The nanobody covered a largely hydrophobic patch of the acyl-CoA thioester hydrolase YbgC, made of exposed strands and neighbouring helices and edged with basic side chains. All structures and binding outcomes here were computed, and none was measured.

Target sequence: MFSWPIRVYYEDTDAGGVVYHGQYLAFLERARTEMLRERGFHQQRLLEEQLGFVVRKLTIDYHHPARLDDLLEVRSEITDIRRASLTFTQTLMHKNGTLLCRAEVLVACVNISLMKPVALPESIVAEFKQ

Starting nanobody: QVQLQESGGGLVQAGGSLRLSCAASGTGRNIYFMGWYRQAPGKEREFVATIGSFLTLIYADSVKGRFTISRDNAKNTVYLQMNSLKPEDTAVYYCAVLVERENEEGGGKEYWGQGTQVTVSS

Here is the predicted structure of the unmutated complex.
Amino acid sequence: MFSWPIRVYYEDTDAGGVVYHGQYLAFLERARTEMLRERGFHQQRLLEEQLGFVVRKLTIDYHHPARLDDLLEVRSEITDIRRASLTFTQTLMHKNGTLLCRAEVLVACVNISLMKPVALPESIVAEFKQ
Amino acid sequence: QVQLQESGGGLVQAGGSLRLSCAASGTGRNIYFMGWYRQAPGKEREFVATIGSFLTLIYADSVKGRFTISRDNAKNTVYLQMNSLKPEDTAVYYCAVLVERENEEGGGKEYWGQGTQVTVSS
Repeated sequence: MFSWPIRVYYEDTDAGGVVYHGQYLAFLERARTEMLRERGFHQQRLLEEQLGFVVRKLTIDYHHPARLDDLLEVRSEITDIRRASLTFTQTLMHKNGTLLCRAEVLVACVNISLMKPVALPESIVAEFKQ
Repeated sequence: QVQLQESGGGLVQAGGSLRLSCAASGTGRNIYFMGWYRQAPGKEREFVATIGSFLTLIYADSVKGRFTISRDNAKNTVYLQMNSLKPEDTAVYYCAVLVERENEEGGGKEYWGQGTQVTVSS
């Protein structure tokens, strides 16, 4: 289970201080990025391997709104690993324990230079099957 | 049918700026990512910058800090702002898009624009 903190800033909210629906996707994406970074897959390494990740499918259930200045936590787990894809299961929690949203995110690996989908490199599979 | 139209190329002195645009039409399916690629005379095509969802906002080392890629989803258009241009940036710049293939799980189809010339004089 990977955890990443999020502070809700003014830019994330409408005039009433409620987080835009689309902004939840950005919070979840940031957490996935940091999860990969923690395992050594930062920008420089991905560039050297010419790899990128794309979202093929995202399912999200909204339970409760987040508001300006809330302190949130994205909890992330890779729940399925296939030859050419990863599935992330993510929950966004308020620090008070309230579930704000839950998502399943199917991610595919691509080679940026060749403009082609590719199988996950063994190095990535090894890191996430531990 | 997918069509890509680049614009904004031209001749500029070193240190100058250009803004490239690429309008996409006929995509119809999930776009995995869009990007800019370039080919200098006698060299292979190389990526410059890409933009999409999750870990596809990537710049080649040679342009990082000088070029900025952005996207207008309403217009289905991607832009490349090129600042502090150098003679070595001289190339034909191609817009490209990788689109999800309908009948193949994890498959994709790449589409390329016709290219726009960027020439940076010393």

Numbering is sequential along each chain, with no antibody scheme, and residues are the nanobody's unless marked as the target's. At the start, CDR2 reached the helix bearing target Glu29, CDR1 lay over target Val54, and framework and CDR3 side chains surrounded target Met115. Each mutant was made from the baseline, the best design so far, and compared with it.

## Mutant 1

The Tyr32→Leu + Phe54→Val + Leu57→Thr variant was predicted to be detrimental to binding. It could not be placed reliably on the target. Tyr32 had hydrogen-bonded to target Arg56, and Phe54 had nestled among target Thr33, Leu36, Phe53 and Phe88, while Leu57 only grazed the surface. Shrinking both aromatics plausibly removed too much contact.

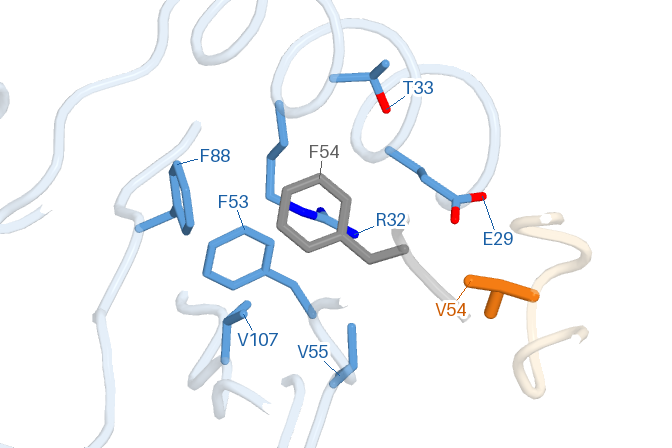
Phe54→Val overlaid on the baseline pose near target Thr33, Phe53 and Phe88, with the old side chain gray, the new one orange and target residues blue. Dashes in these pictures mark polar contacts in a single prediction; the description keeps to bonds found in a majority of the models.

## Mutant 2

Tyr32→Phe + Phe54→Lys + Leu55→Ile was dropped, with much weaker predicted binding. Again no dependable pose emerged. The changes removed the tyrosine hydroxyl, put a charge where Phe54 had met mostly nonpolar neighbours, and reshaped Leu55, whose backbone had paired with target Phe53. Any of these could have contributed.

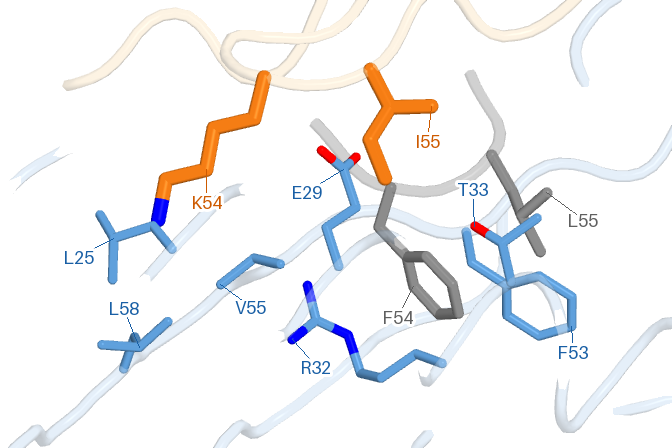
Phe54→Lys and Leu55→Ile overlaid on the baseline pose near target Glu29, Thr33 and Phe53.

## Mutant 3

For Phe33→Met + Glu104→Ser + Gly106→Asp, the modelled interface bound far better, and this became the baseline. Met33 in CDR1 kept target Val110 and Met115 and exchanged target Ile112 for Val54. In CDR3, the backbone of Ser104 hydrogen-bonded to target Arg56, and Asp106 formed a salt bridge with target Arg83. The pose shifted, taking Phe54 away from target Glu29 and Arg32. Flexible methionine may have fitted the hydrophobic surface better than a rigid ring, but no change was tested alone.

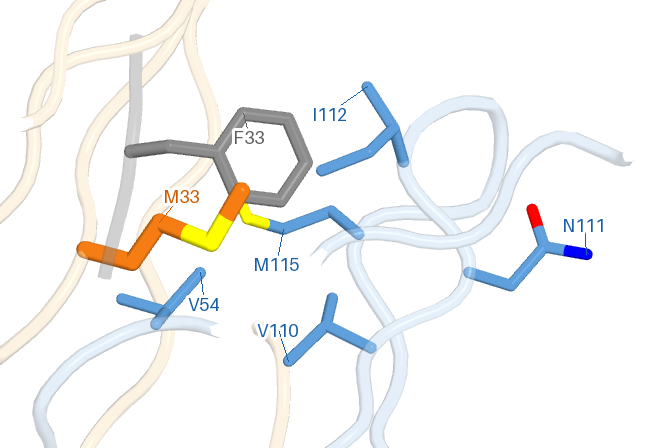
Phe33→Met beside target Val54, Val110 and Met115.

## Mutant 4

The predicted effect of Gly107→Pro + Glu110→Ser on binding was essentially null, so the baseline stood. Pro107 settled against target Ala84 and Pro117. Ser110 traded a salt bridge with target Lys116 for a hydrogen bond to the backbone of target Met115. The Glu100 and Asp106 salt bridges also disappeared, suggesting that new contacts could offset these CDR3 ion pairs.

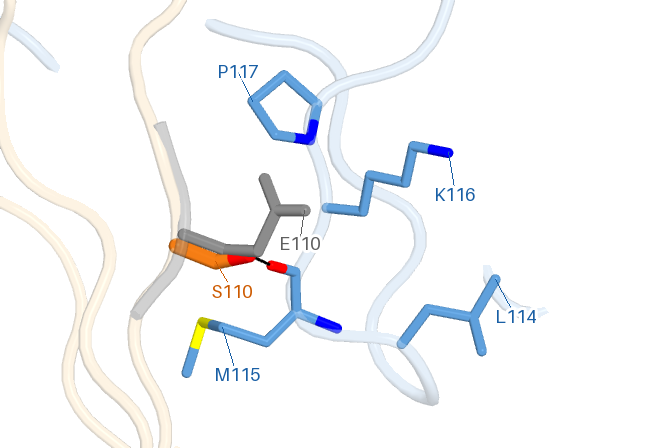
Glu110→Ser beside target Met115 and Lys116.

## Mutant 5

The model estimated that Tyr32→Met + Gly52→Ser + Asp106→Glu left binding about unchanged, and it was not adopted. Met32 held target Arg56 but lost target Val54 and Ala108, while Ser52 merely brushed target Val54. Glu106 kept the bridge to target Arg83 and reached target Pro117. An aromatic at position 32 was apparently dispensable in this combination.

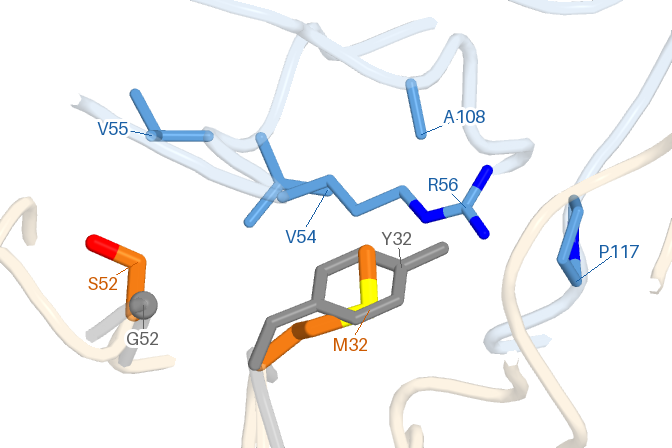
Tyr32→Met and Gly52→Ser near target Val54, Arg56 and Ala108.

## Mutant 6

Tyr32→His + Ala96→Leu was judged strongly detrimental to predicted binding. Its placement was uncertain, leaving only the old contacts to interpret. Ala96 had sat directly against target Met115, where leucine may have been too bulky. Histidine also offered a smaller, more polar ring to target Val54 and Ala108.

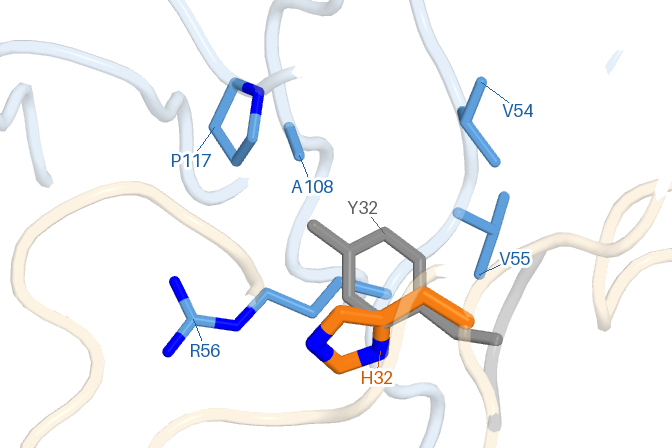
Tyr32→His overlaid on the baseline pose near target Val54, Arg56 and Ala108.

## Mutant 7

Gly35→Pro + Leu55→Ile + Ser104→Asn was discarded, being expected to bind far worse. No trustworthy complex was obtained. Leu55 had rested on target Ala26, and Ser104 had bonded to target Arg56 through its backbone. Gly35 lay at the fringe of target Met115, and proline there may have distorted the nanobody's own strand.

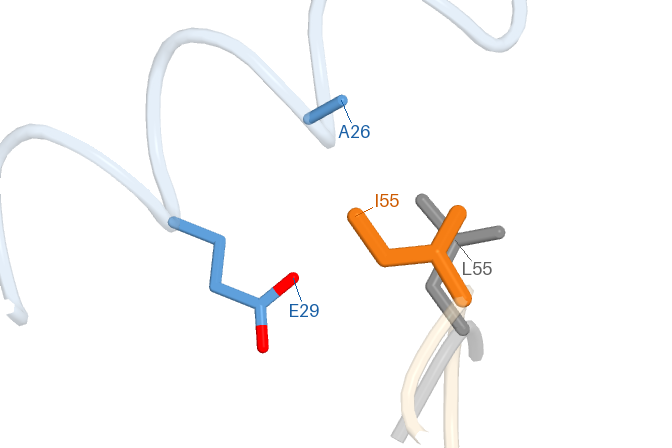
Leu55→Ile overlaid on the baseline pose near target Ala26 and Glu29.

## Mutant 8

With Leu55→Tyr + Glu105→Arg, the computed interface bound about as well as the baseline, which was retained. Tyr55 gave up target Ala26 and only skimmed target Leu25. Arg105, replacing a marginal contact, paired with target Asp80 and hydrogen-bonded to target Ser85 and Thr87, but approached the like charge of target Arg82. Gains and losses may have cancelled.

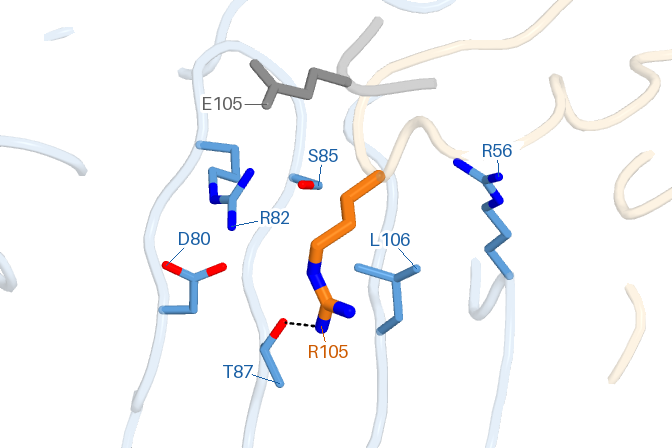
Glu105→Arg among target Asp80, Arg82, Ser85 and Thr87.

## Mutant 9

The computed effect of Ala96→Ser + Gly107→Thr on binding was very unfavorable. The model found no convincing pose. Serine brought a hydroxyl to the nonpolar contact with target Met115, and threonine restricted a glycine near target Pro117. Since position 107 had accepted proline, position 96 seemed the likelier cause, though it was not isolated.

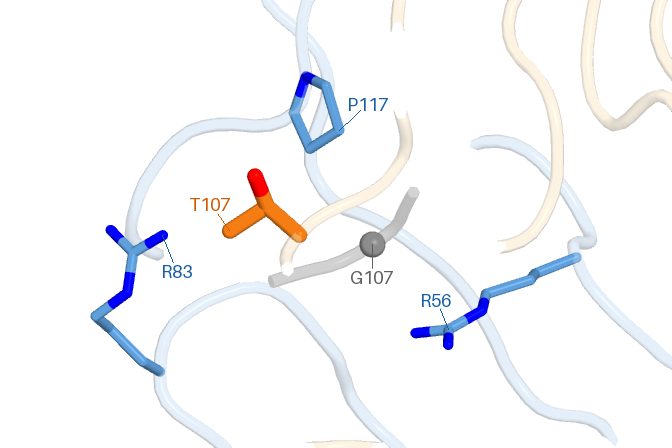
Gly107→Thr overlaid on the baseline pose near target Arg56, Arg83 and Pro117.

## Mutant 10

The model estimated that Gly52→Asp + Ser53→Asn + Gly107→Ile greatly diminished binding. Ile107 gained target Ala84, Ala108 and Pro117, but Asp52 hardly reached target Val54 and Val55, and Asn53 found no stable partner. Tyr32, Met33 and Ile58 each lost a hydrophobic contact. A carboxylate beside two valines was probably a poor match.

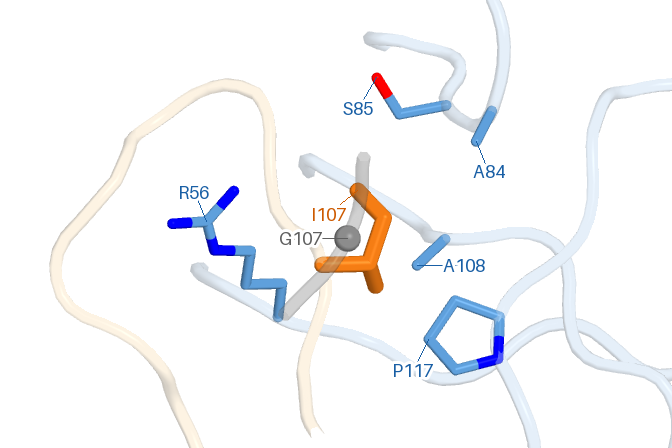
Gly107→Ile beside target Ala84, Ala108 and Pro117.

## Mutant 11

Met33→Arg + Glu100→Lys received a strongly detrimental binding prediction. The nanobody adopted a different pose. Arg33 left the hydrophobic patch for target Glu11 and Asp12, while Lys100 abandoned target Arg56 for target Glu34. Each also came close to a target arginine. Positive charge likely suited neither original site, and the new salt bridges did not compensate.

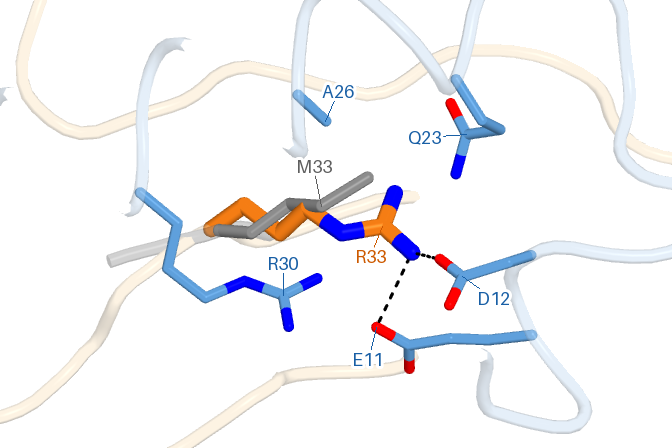
Met33→Arg near target Glu11, Asp12 and Arg30, with the old binder overlaid on the new pose.

## Mutant 12

Gly52→Leu + Glu105→Asp was a keeper, predicted to bind far better, and became the baseline. Where glycine had made no lasting contact, Leu52 lay against target Gly52 and Val54 and formed a backbone hydrogen bond with target Val55. Asp105 turned a glancing contact into a salt bridge with target Arg82. Asn30 gained a hydrogen bond to the backbone of target Arg56, and Ser53 one to target Glu29. Leucine plausibly filled a nonpolar gap that serine and aspartate had not, although its share could not be separated from that of Asp105.

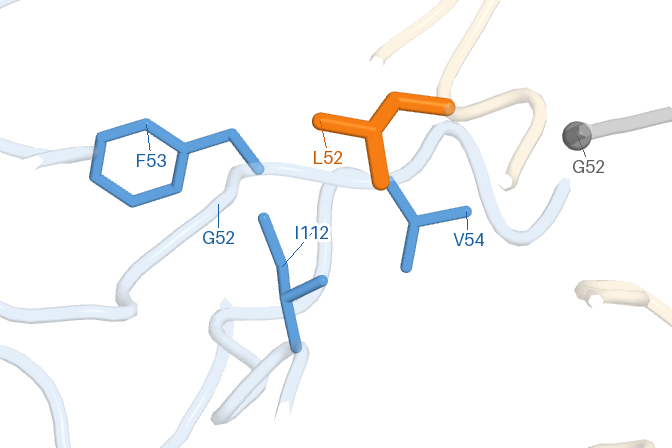
Gly52→Leu beside target Gly52, Phe53 and Val54.

## Mutant 13

For Tyr32→His + Glu100→Ala + Ser104→Asp, the predicted interface bound much worse, and the baseline stayed. His32 preserved contact with target Val54 and Arg56, but Ala100 could not form the salt bridge to that arginine, and Asp104 did not replace it. Asn30 and Leu52 also lost their hydrogen bonds to the target's backbone, suggesting a loosened grip on the strand.

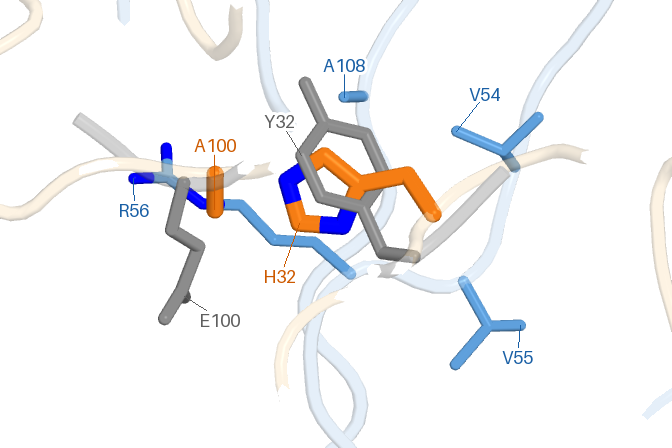
Tyr32→His and Glu100→Ala near target Val54 and Arg56.

## Mutant 14

Tyr32→Pro + Leu52→Arg + Thr56→Ser had a markedly unfavorable effect on modelled binding. Ser56 kept the hydrogen bond to target Glu29, but Pro32 and Asn30 lost target Arg56. Arg52 still touched target Val54 and bonded to the backbone of target Phe53, while the pairing with target Val55 disappeared. The disturbed strand contacts seemed more responsible than the conservative serine.

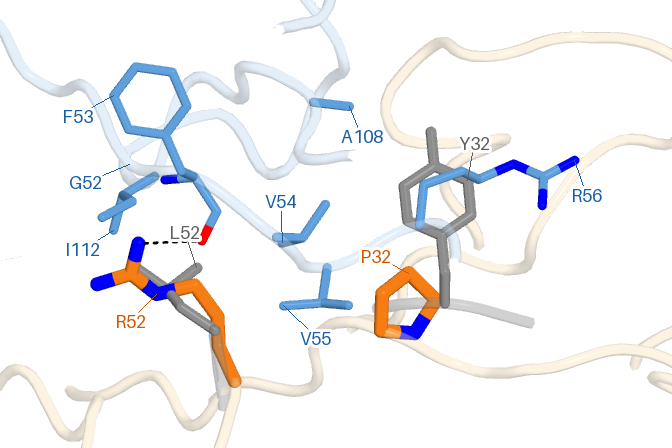
Leu52→Arg and Tyr32→Pro along the strand from target Gly52 to Arg56.

## Mutant 15

The model estimated that Leu55→Asn + Asp106→Trp + Gly108→Leu sharply reduced binding. Trp106 spread over target Arg83, Ala84, Pro117 and Val118, and Leu108 met target Arg56 and Pro117. Asn55, however, withdrew from target Ala26 and Glu29, and the strand hydrogen bonds of Asn30 and Leu52 vanished. Extra CDR3 bulk apparently could not make up for those losses and may have caused some.

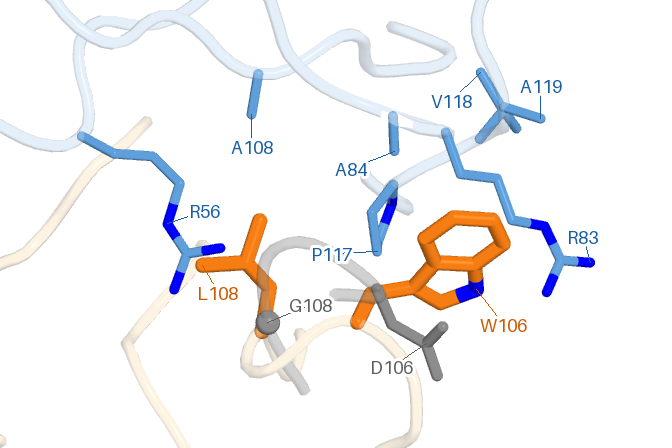
Asp106→Trp and Gly108→Leu near target Arg56, Arg83 and Pro117.

## Mutant 16

Tyr32→Ser + Asp105→Ile + Asp106→Asn proved highly detrimental to computed binding. Ser32 retained target Val54 but not Arg56, Ile105 lost the bridge to target Arg82, and Asn106 remained peripheral. Asn30 and Leu52 again lost their strand hydrogen bonds. Removing two acids beside a basic rim probably compounded the loss of the ring.

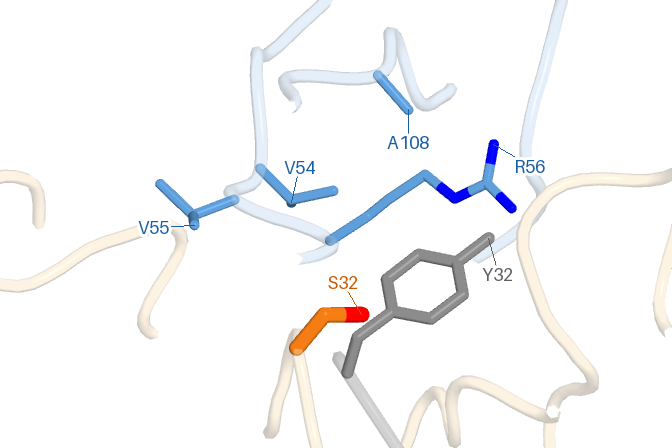
Tyr32→Ser near target Val54 and Arg56.

## Overall best design

Mutant 12 was the best, with a confidently modelled interface and far stronger predicted binding than the start. It carried Phe33→Met + Gly52→Leu + Glu104→Ser + Glu105→Asp + Gly106→Asp.

Final nanobody: QVQLQESGGGLVQAGGSLRLSCAASGTGRNIYMMGWYRQAPGKEREFVATILSFLTLIYADSVKGRFTISRDNAKNTVYLQMNSLKPEDTAVYYCAVLVERENSDDGGKEYWGQGTQVTVSS

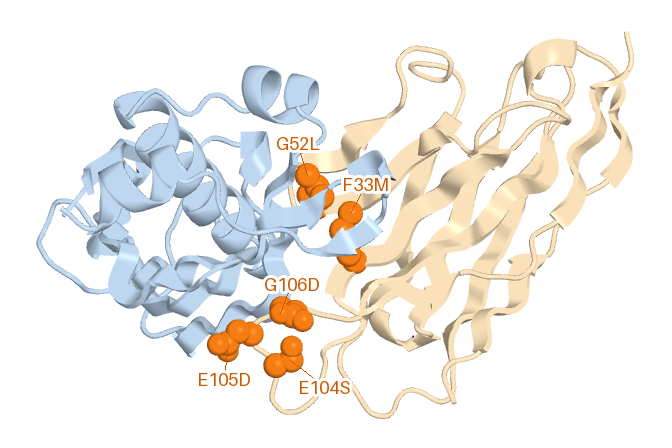
The whole final complex, with the target pale blue, the binder pale orange and side chains that differ from the start as orange spheres.

The predictions favored nonpolar cover over target Val54, Val110 and Met115, supplied by Met33 and Leu52, with a long side chain such as Tyr32 reaching target Arg56. Small Ala96, together with Tyr37, Leu98 and Trp112, enclosed target Met115. Hydrogen bonds from Asn30 and Leu52 secured the target's strand backbone. At the helix, Phe54 and Leu55 covered target Ala26, and Ser53 and Thr56 offered hydrogen bonds to target Glu29. Acids at 100, 105 and 110 matched target Arg56, Arg82 and Lys116, though some ion pairs were exchangeable.

The predictions disfavored mutants with charge at 33, 52 or 54, lysine or alanine at 100, proline at 35, or a larger or polar residue at 96. Added CDR3 bulk did not pay when central contacts were lost. Because every mutant combined changes, these preferences remain inferences for any single position.